# A minibinder against a Comamonadaceae toxin

The target is a toxin from Comamonadaceae, or possibly one domain of it.

Target sequence: MAVAPGIKPRGLMPAADETDLTCAYNAHVKAPKLFNWSPEKNQLLLRERGISFERIVFEIASGNELAVLEHPNQDSYPGQKISMVQVDEYVYAVPFIETETELFLKTIIPSRKATRQYRR

Starting binder: MKLFDVENRLKVDGRTVLFPASPSKPLTRADARRYGRRLLALFRRHDPKGRRVEFTIIYVPPRRAQ

Predicted complex (target, then binder):
Amino acid sequence: MAVAPGIKPRGLMPAADETDLTCAYNAHVKAPKLFNWSPEKNQLLLRERGISFERIVFEIASGNELAVLEHPNQDSYPGQKISMVQVDEYVYAVPFIETETELFLKTIIPSRKATRQYRR
Amino acid sequence: MKLFDVENRLKVDGRTVLFPASPSKPLTRADARRYGRRLLALFRRHDPKGRRVEFTIIYVPPRRAQ
Repeated sequence: MAVAPGIKPRGLMPAADETDLTCAYNAHVKAPKLFNWSPEKNQLLLRERGISFERIVFEIASGNELAVLEHPNQDSYPGQKISMVQVDEYVYAVPFIETETELFLKTIIPSRKATRQYRR
Repeated sequence: MKLFDVENRLKVDGRTVLFPASPSKPLTRADARRYGRRLLALFRRHDPKGRRVEFTIIYVPPRRAQ
């Protein structure tokens, strides 16, 4: 399982600054894909709705992704999914596109229906 | 001044997410650390349970200079 001592994958390890190196053990967890987003959309969301994609990924890491749904129109939006993420007292619908390498977050939509249905 | 494609790794209670510091713009080490400090402050503010938060900055050499 482990790579031979002294050999690390190039370009995958930090050049410096790691705050925690705890993942050298037997991993049962899939390697996470990179989240990504439009910086312009992120700025717009922060300005107009007071919420950013950085906040969304923090809540997902914190266990507040309550559900992941397939987009209801897969013919028009193949591969698109919607993450239901709780942030404080509200649930947001976060549509995203998954590729082999990344999860591209498209927007952050507050939803009264999702809040009633999923909120904990 | 050296530039990097900067990724951030955030781990909370065994859940790991990866995301960029700047999706379209390489950063210096100083800018990456400044962004990381702002994010940690944000995350601490929104973690009233005081969960273990592990934040790592990953400096990736840019694919090529343009």

Every structure and every judgment of binding here comes from computation, not experiment.

## The binder's loops and second strand

Round 1 introduces S24G+R51Y, which underperforms the starting template in silico. Binder position 24 only grazes target P39, as serine or glycine, while the tyrosine loses the faint contact R51 makes with target S62. The binder shifts, bringing its H46 onto target F58 and taking its P23 off target W37.

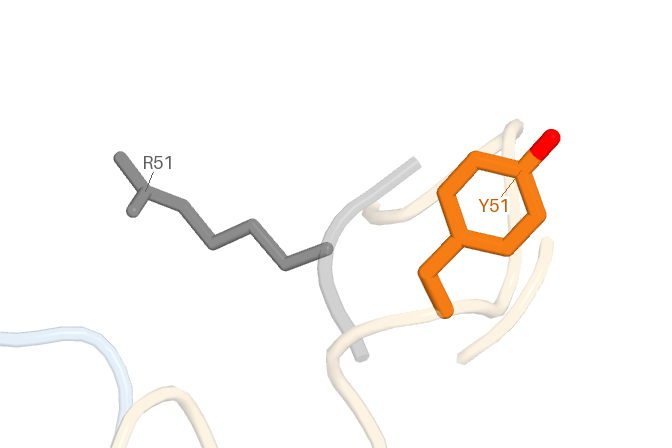
R51Y, with the old binder laid onto the new pose and no target residue near enough to draw; close-ups show old side chains in gray, new ones in orange and target residues in blue. In every panel, a dashed line is a polar contact in that particular model; only those that persist from model to model count as bonds in the text.

Round 2 tests R51Y alone, and predicted binding is greatly reduced. The variant has no reliable placement on the target. The arginine's light touch on target S62 does not explain so large an effect, and the template stays as it is.

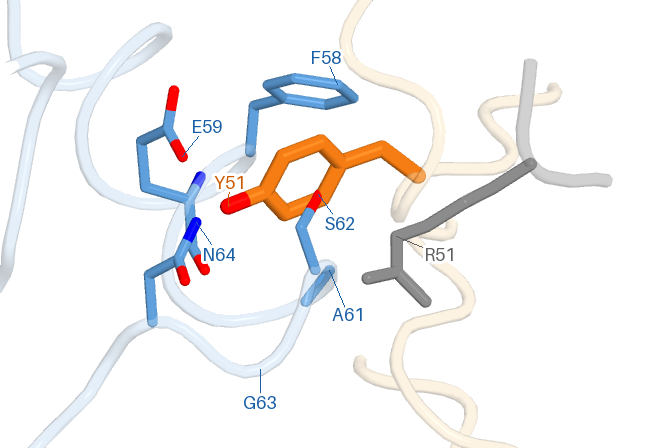
R51Y laid onto the template's pose, near target F58, E59 and A61 through N64.

In round 3, R15E+R29L scores far below the template and yields no trustworthy complex. Binder R15, on the second strand, lies against target A61, S62 and G63, whereas R29, on the helix, has no stable partner. A shorter, oppositely charged side chain at 15 may cover that patch poorly, but the two replacements cannot be separated.

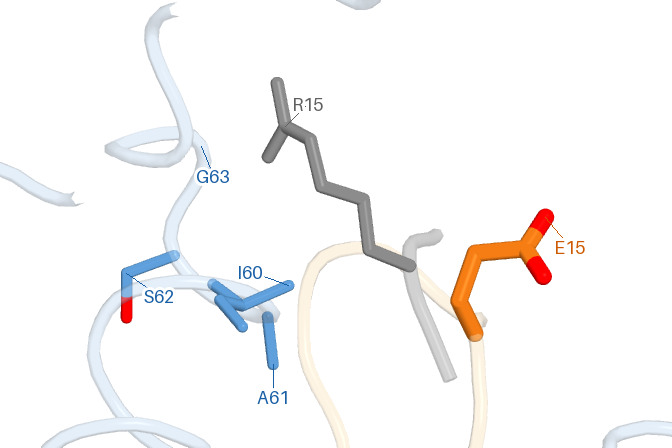
R15E beside target I60, A61, S62 and G63.

## The third strand and the sheet edge

F55Y, in round 4, is expected to reduce affinity. Neither ring holds a lasting contact with the target from this site on the binder's third strand. Yet the pose moves, with binder L42 reaching target R55 and binder P23 leaving target W37. The added hydroxyl may act indirectly, perhaps through the binder's own packing.

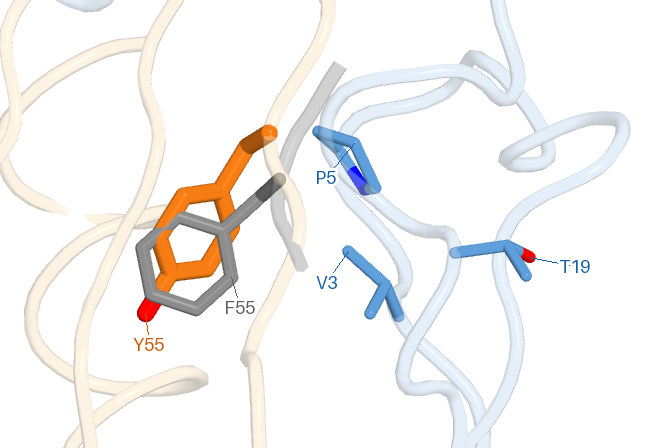
F55Y with target V3, P5 and T19.

Round 5 combines L18I+E54I and also scores below the template. Binder L18 hydrogen-bonds backbone to backbone with target F35, as paired strands do, and its side chain rests on target P32 and L34. In the shifted pose, isoleucine keeps the hydrogen bond and L34 but loses P32, possibly because it branches closer to the backbone. Binder position 54 makes no consistent contact in either form, though it may share the blame.

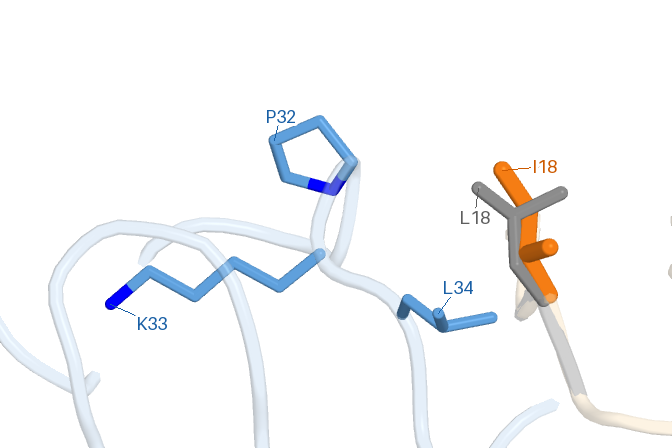
L18I, with the old binder laid onto the new pose, beside target P32, K33 and L34.

With E54I+Y59N in round 6, predicted binding is sharply reduced and no dependable pose emerges. Both residues belong to the binder's third strand, and neither steadily engages the target in the template. The contacts therefore offer no explanation.

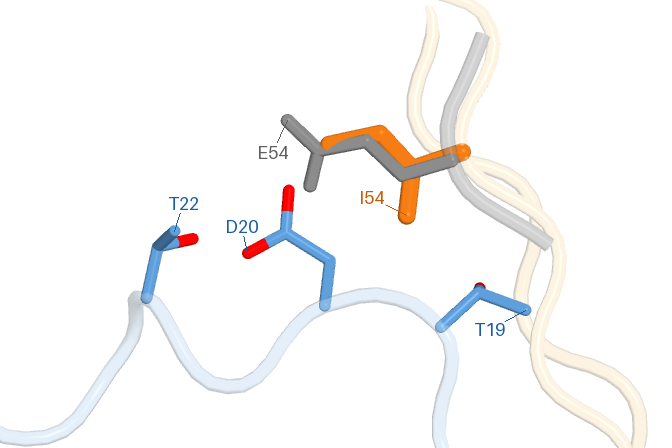
E54I laid onto the template's pose, near target T19, D20 and T22.

## The aromatic contacts

Round 7 brings F43R+V60A, which is expected to hurt badly. Binder F43 sets its ring against target F58, and arginine still reaches that residue; position 60 stays out of contact. As the binder moves, its P20 gains target F35 and its L42 gains target E54 and R55. Meanwhile binder L10, V12 and R15 lose target F58, S62 and A61, respectively. A charge within this largely nonpolar cluster is a plausible cause, although V60A could contribute.

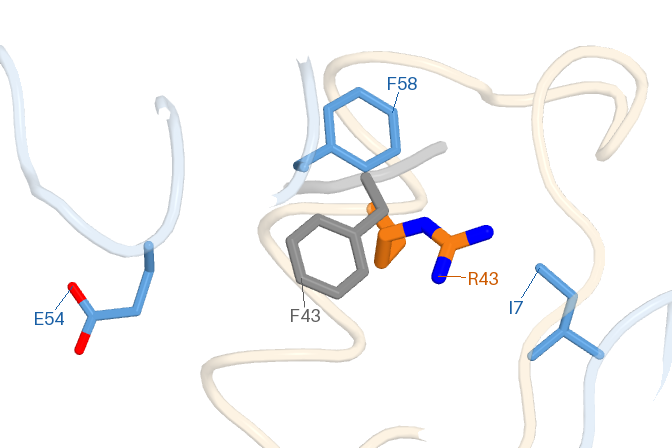
F43R with target I7, E54 and F58.

F19N, the sole replacement in round 8, underperforms by a wide margin in silico, leaving the binder's position uncertain. Binder F19 extends from the second strand onto target W37 and V57. Asparagine is small and polar, and probably cannot supply the broad hydrophobic surface that these side chains favor. The loss here traces to a single position.

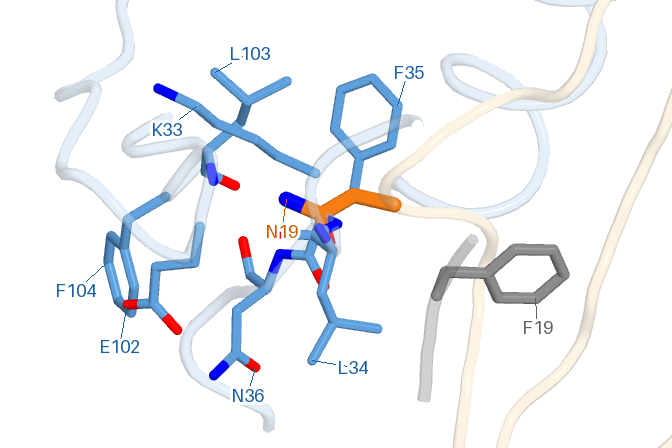
F19N laid onto the template's pose, with target K33 through N36 and E102 through F104.

## The first two strands and the helix

In round 9, E7I+P48T is expected to enhance affinity, and it becomes the template. Binder E7, on the first strand, leans on target L34, which isoleucine only brushes. Loop position 48 has no regular partner before or after. The pose adjusts, parting binder P23 from target W37 and binder D47 from target F58, so added contact does not account for the gain. Removing a charge beside a leucine, or freeing the loop from proline, might help, but neither is tested alone.

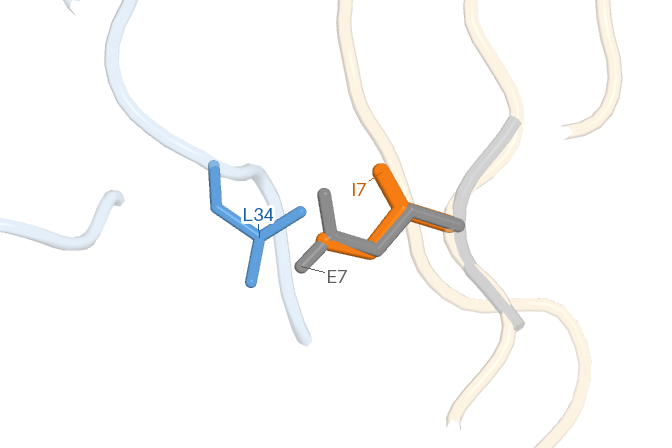
E7I, with the old binder laid onto the new pose, next to target L34.

Round 10 applies R15W+L18W, which scores far below the new template, with no convincing complex. Binder R15 covers target A61 through G63, and binder L18 fits against target P32 and L34 while pairing with the F35 backbone. Bulky, rigid indole rings may not fit along this strand, though either one could be responsible.

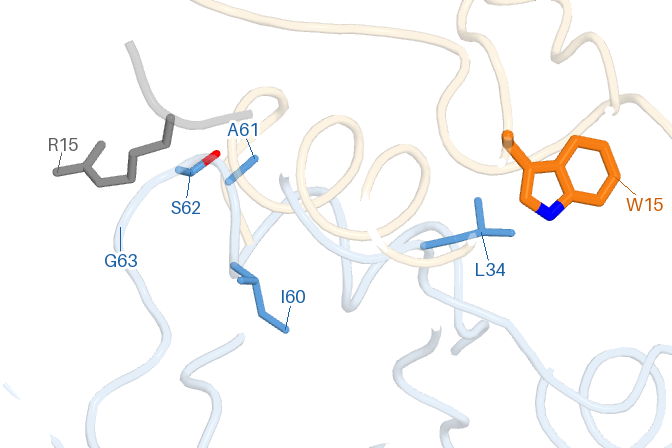
R15W laid onto the template's pose, with target L34 and I60 through G63.

For R33L+Y35L in round 11, predicted binding is severely reduced, and the binder cannot be placed with confidence. Both sites lie on its helix. Binder R33 has no persistent target contact, but Y35 both touches and hydrogen-bonds to target E54. Leucine has no hydroxyl to offer that carboxylate, which may account for part of the loss.

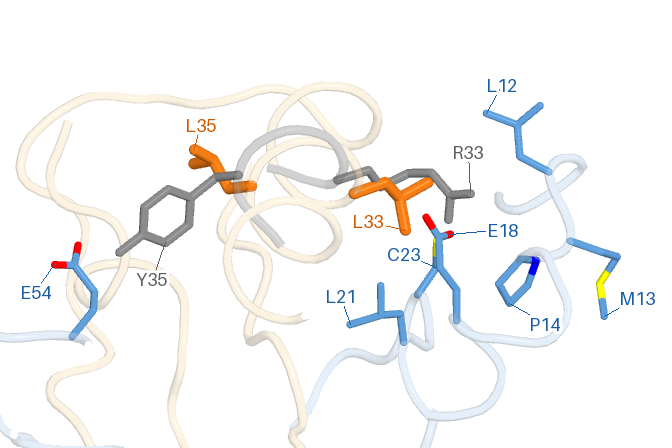
Y35L and R33L laid onto the template's pose, near target L12, M13, P14, E18, L21, C23 and E54.

## Around target F58 and S62

V53I, in round 12, outperforms the template in silico and is carried forward alongside E7I+P48T. At this site on the binder's third strand, valine and isoleucine both just skim target F58. The pose shifts, and binder P23 comes away from target P39. The extra carbon may improve packing behind the interface, but the contacts show no direct reason for the benefit.

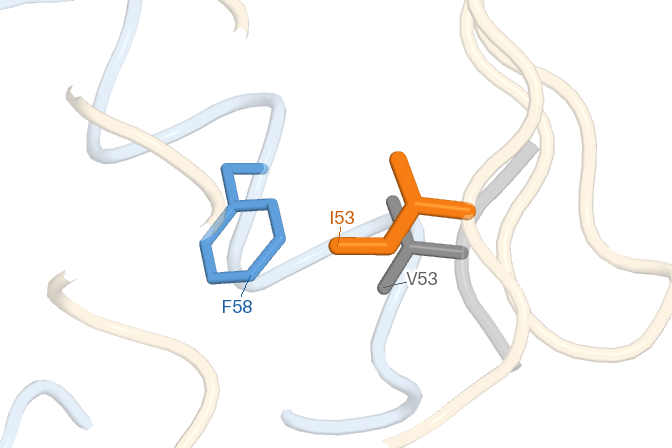
V53I next to target F58.

Round 13 pairs R51Y+F55L, and predicted binding is essentially unchanged, so the template is retained. Binder R51 now lies against target S62 and hydrogen-bonds to its backbone; tyrosine keeps only the packing. Binder L55 gains a marginal contact with target D20, while binder F43 loses target E54. The contrast with round 2 suggests that the cost of R51Y depends on context, whether that means F55L or the updated template.

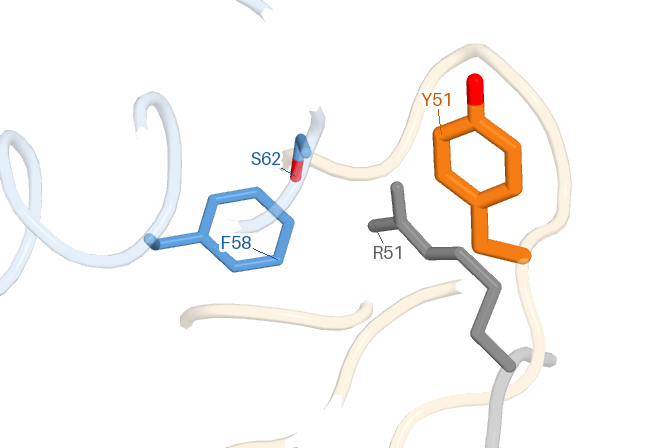
R51Y with target F58 and S62.

Round 14, A21L+T56E, is expected to hurt. Binder position 21 is in a loop and position 56 is on the third strand, and neither maintains a target contact before or after replacement. The pose changes, but the contacts leave the decline unexplained.

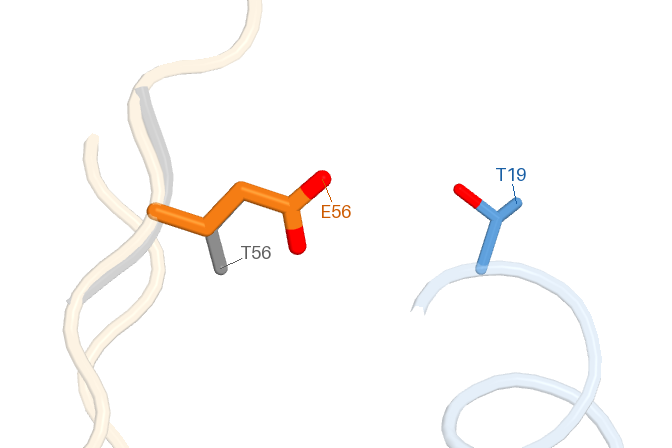
T56E, with the old binder laid onto the new pose, near target T19.

In round 15, V12W+V17I is expected to reduce affinity substantially. Binder V12 nestles against target F58, A61 and S62, and tryptophan keeps only the latter two. Isoleucine at 17 preserves valine's contacts with target F35, V57 and A61. With the binder displaced, its L10 leaves target F58, its R15 leaves target G63 and its F43 leaves target E54. Extra bulk from either replacement, more probably the tryptophan, seems to pry open a close fit.

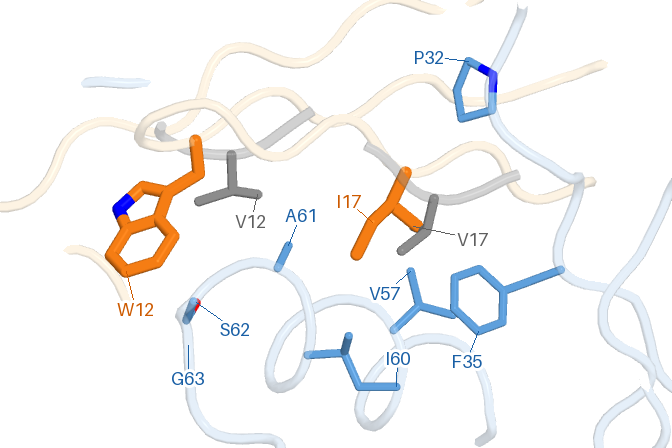
V17I and V12W among target P32, F35, V57 and I60 through G63.

## Along the target's L34 strand

Round 16 makes P20I+R44N, which falls far short of the template in silico and gives no credible pose. Binder P20 sits on target N36 and W37 at the end of the second strand, while helical R44 has no fixed partner. Proline's compact ring may suit this spot, but asparagine also favors helices less than arginine does, so the cause remains open.

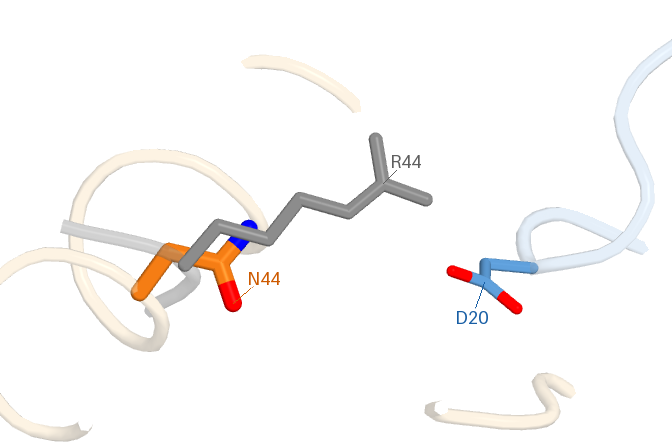
R44N laid onto the template's pose, near target D20.

F4K+I7H, in round 17, scores below the template. Histidine at binder position 7 presses more fully on target L34 than isoleucine does, and position 4 stays unengaged. Binder R29 also gains a hydrogen bond to target Y25, and binder F55 meets target L21. As in round 9, closer contact at position 7 accompanies the poorer prediction, although F4K prevents a firm attribution.

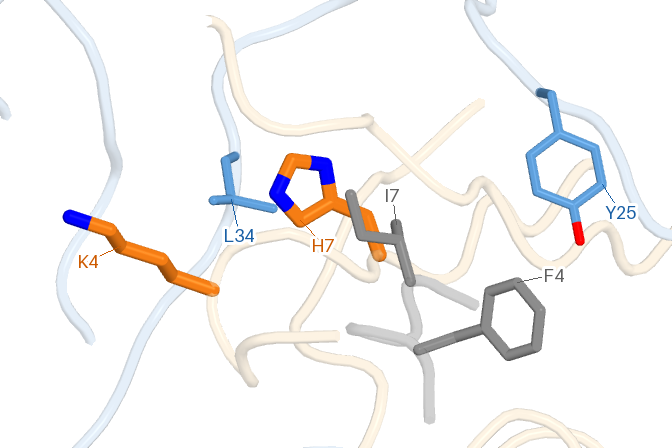
I7H and F4K with target Y25 and L34.

## The interface as a whole

The best design is the round 12 template, which carries E7I+P48T+V53I. It scores far above the starting binder, and its interface is predicted with confidence.

Final binder: MKLFDVINRLKVDGRTVLFPASPSKPLTRADARRYGRRLLALFRRHDTKGRRIEFTIIYVPPRRAQ

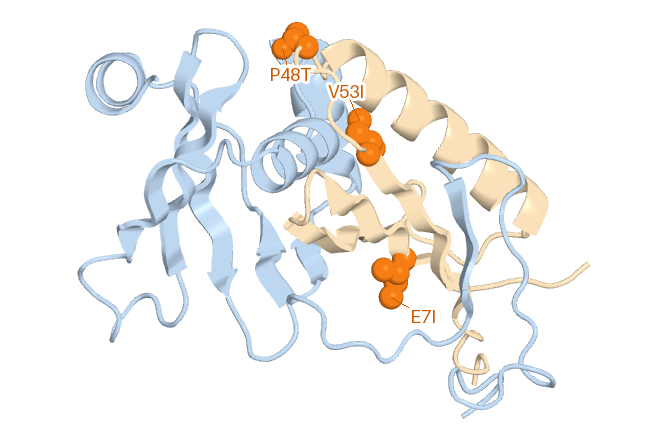
The final complex, with the target in pale blue, the binder in pale orange and side chains that differ from the start as orange spheres.

The predictions favor a binder whose second strand pairs with the backbone of target F35 through position 18. Along that strand, T16 and L18 meet target P32, L18 also covers target L34, and P20 rests on target N36 and W37. The clearest side-chain preference is at binder position 19, where a large hydrophobic ring against target W37 and V57 fares far better than a small amide.

The target's helix, from E54 to S62, appears to prefer compact nonpolar partners at binder L10, V12 and V17, with L39 near target E54 and the F43 ring on target F58. Longer or polar binder side chains complete the border: R15 over target A61 through G63, H46 hydrogen-bonded to target R55, and R51 to the target S62 backbone, although that last bond can be lost without penalty in one context.

The predictions argue against asparagine at binder position 19 and tyrosine at 55. On the weaker evidence of paired replacements, they also discourage tryptophan at 12, 15 or 18, an acid at 15, a charge at 43, isoleucine at 18 or 20, and leucine at 35. They favor isoleucine at 53, and isoleucine at 7 together with threonine at 48, all at sites that touch the target lightly or not at all.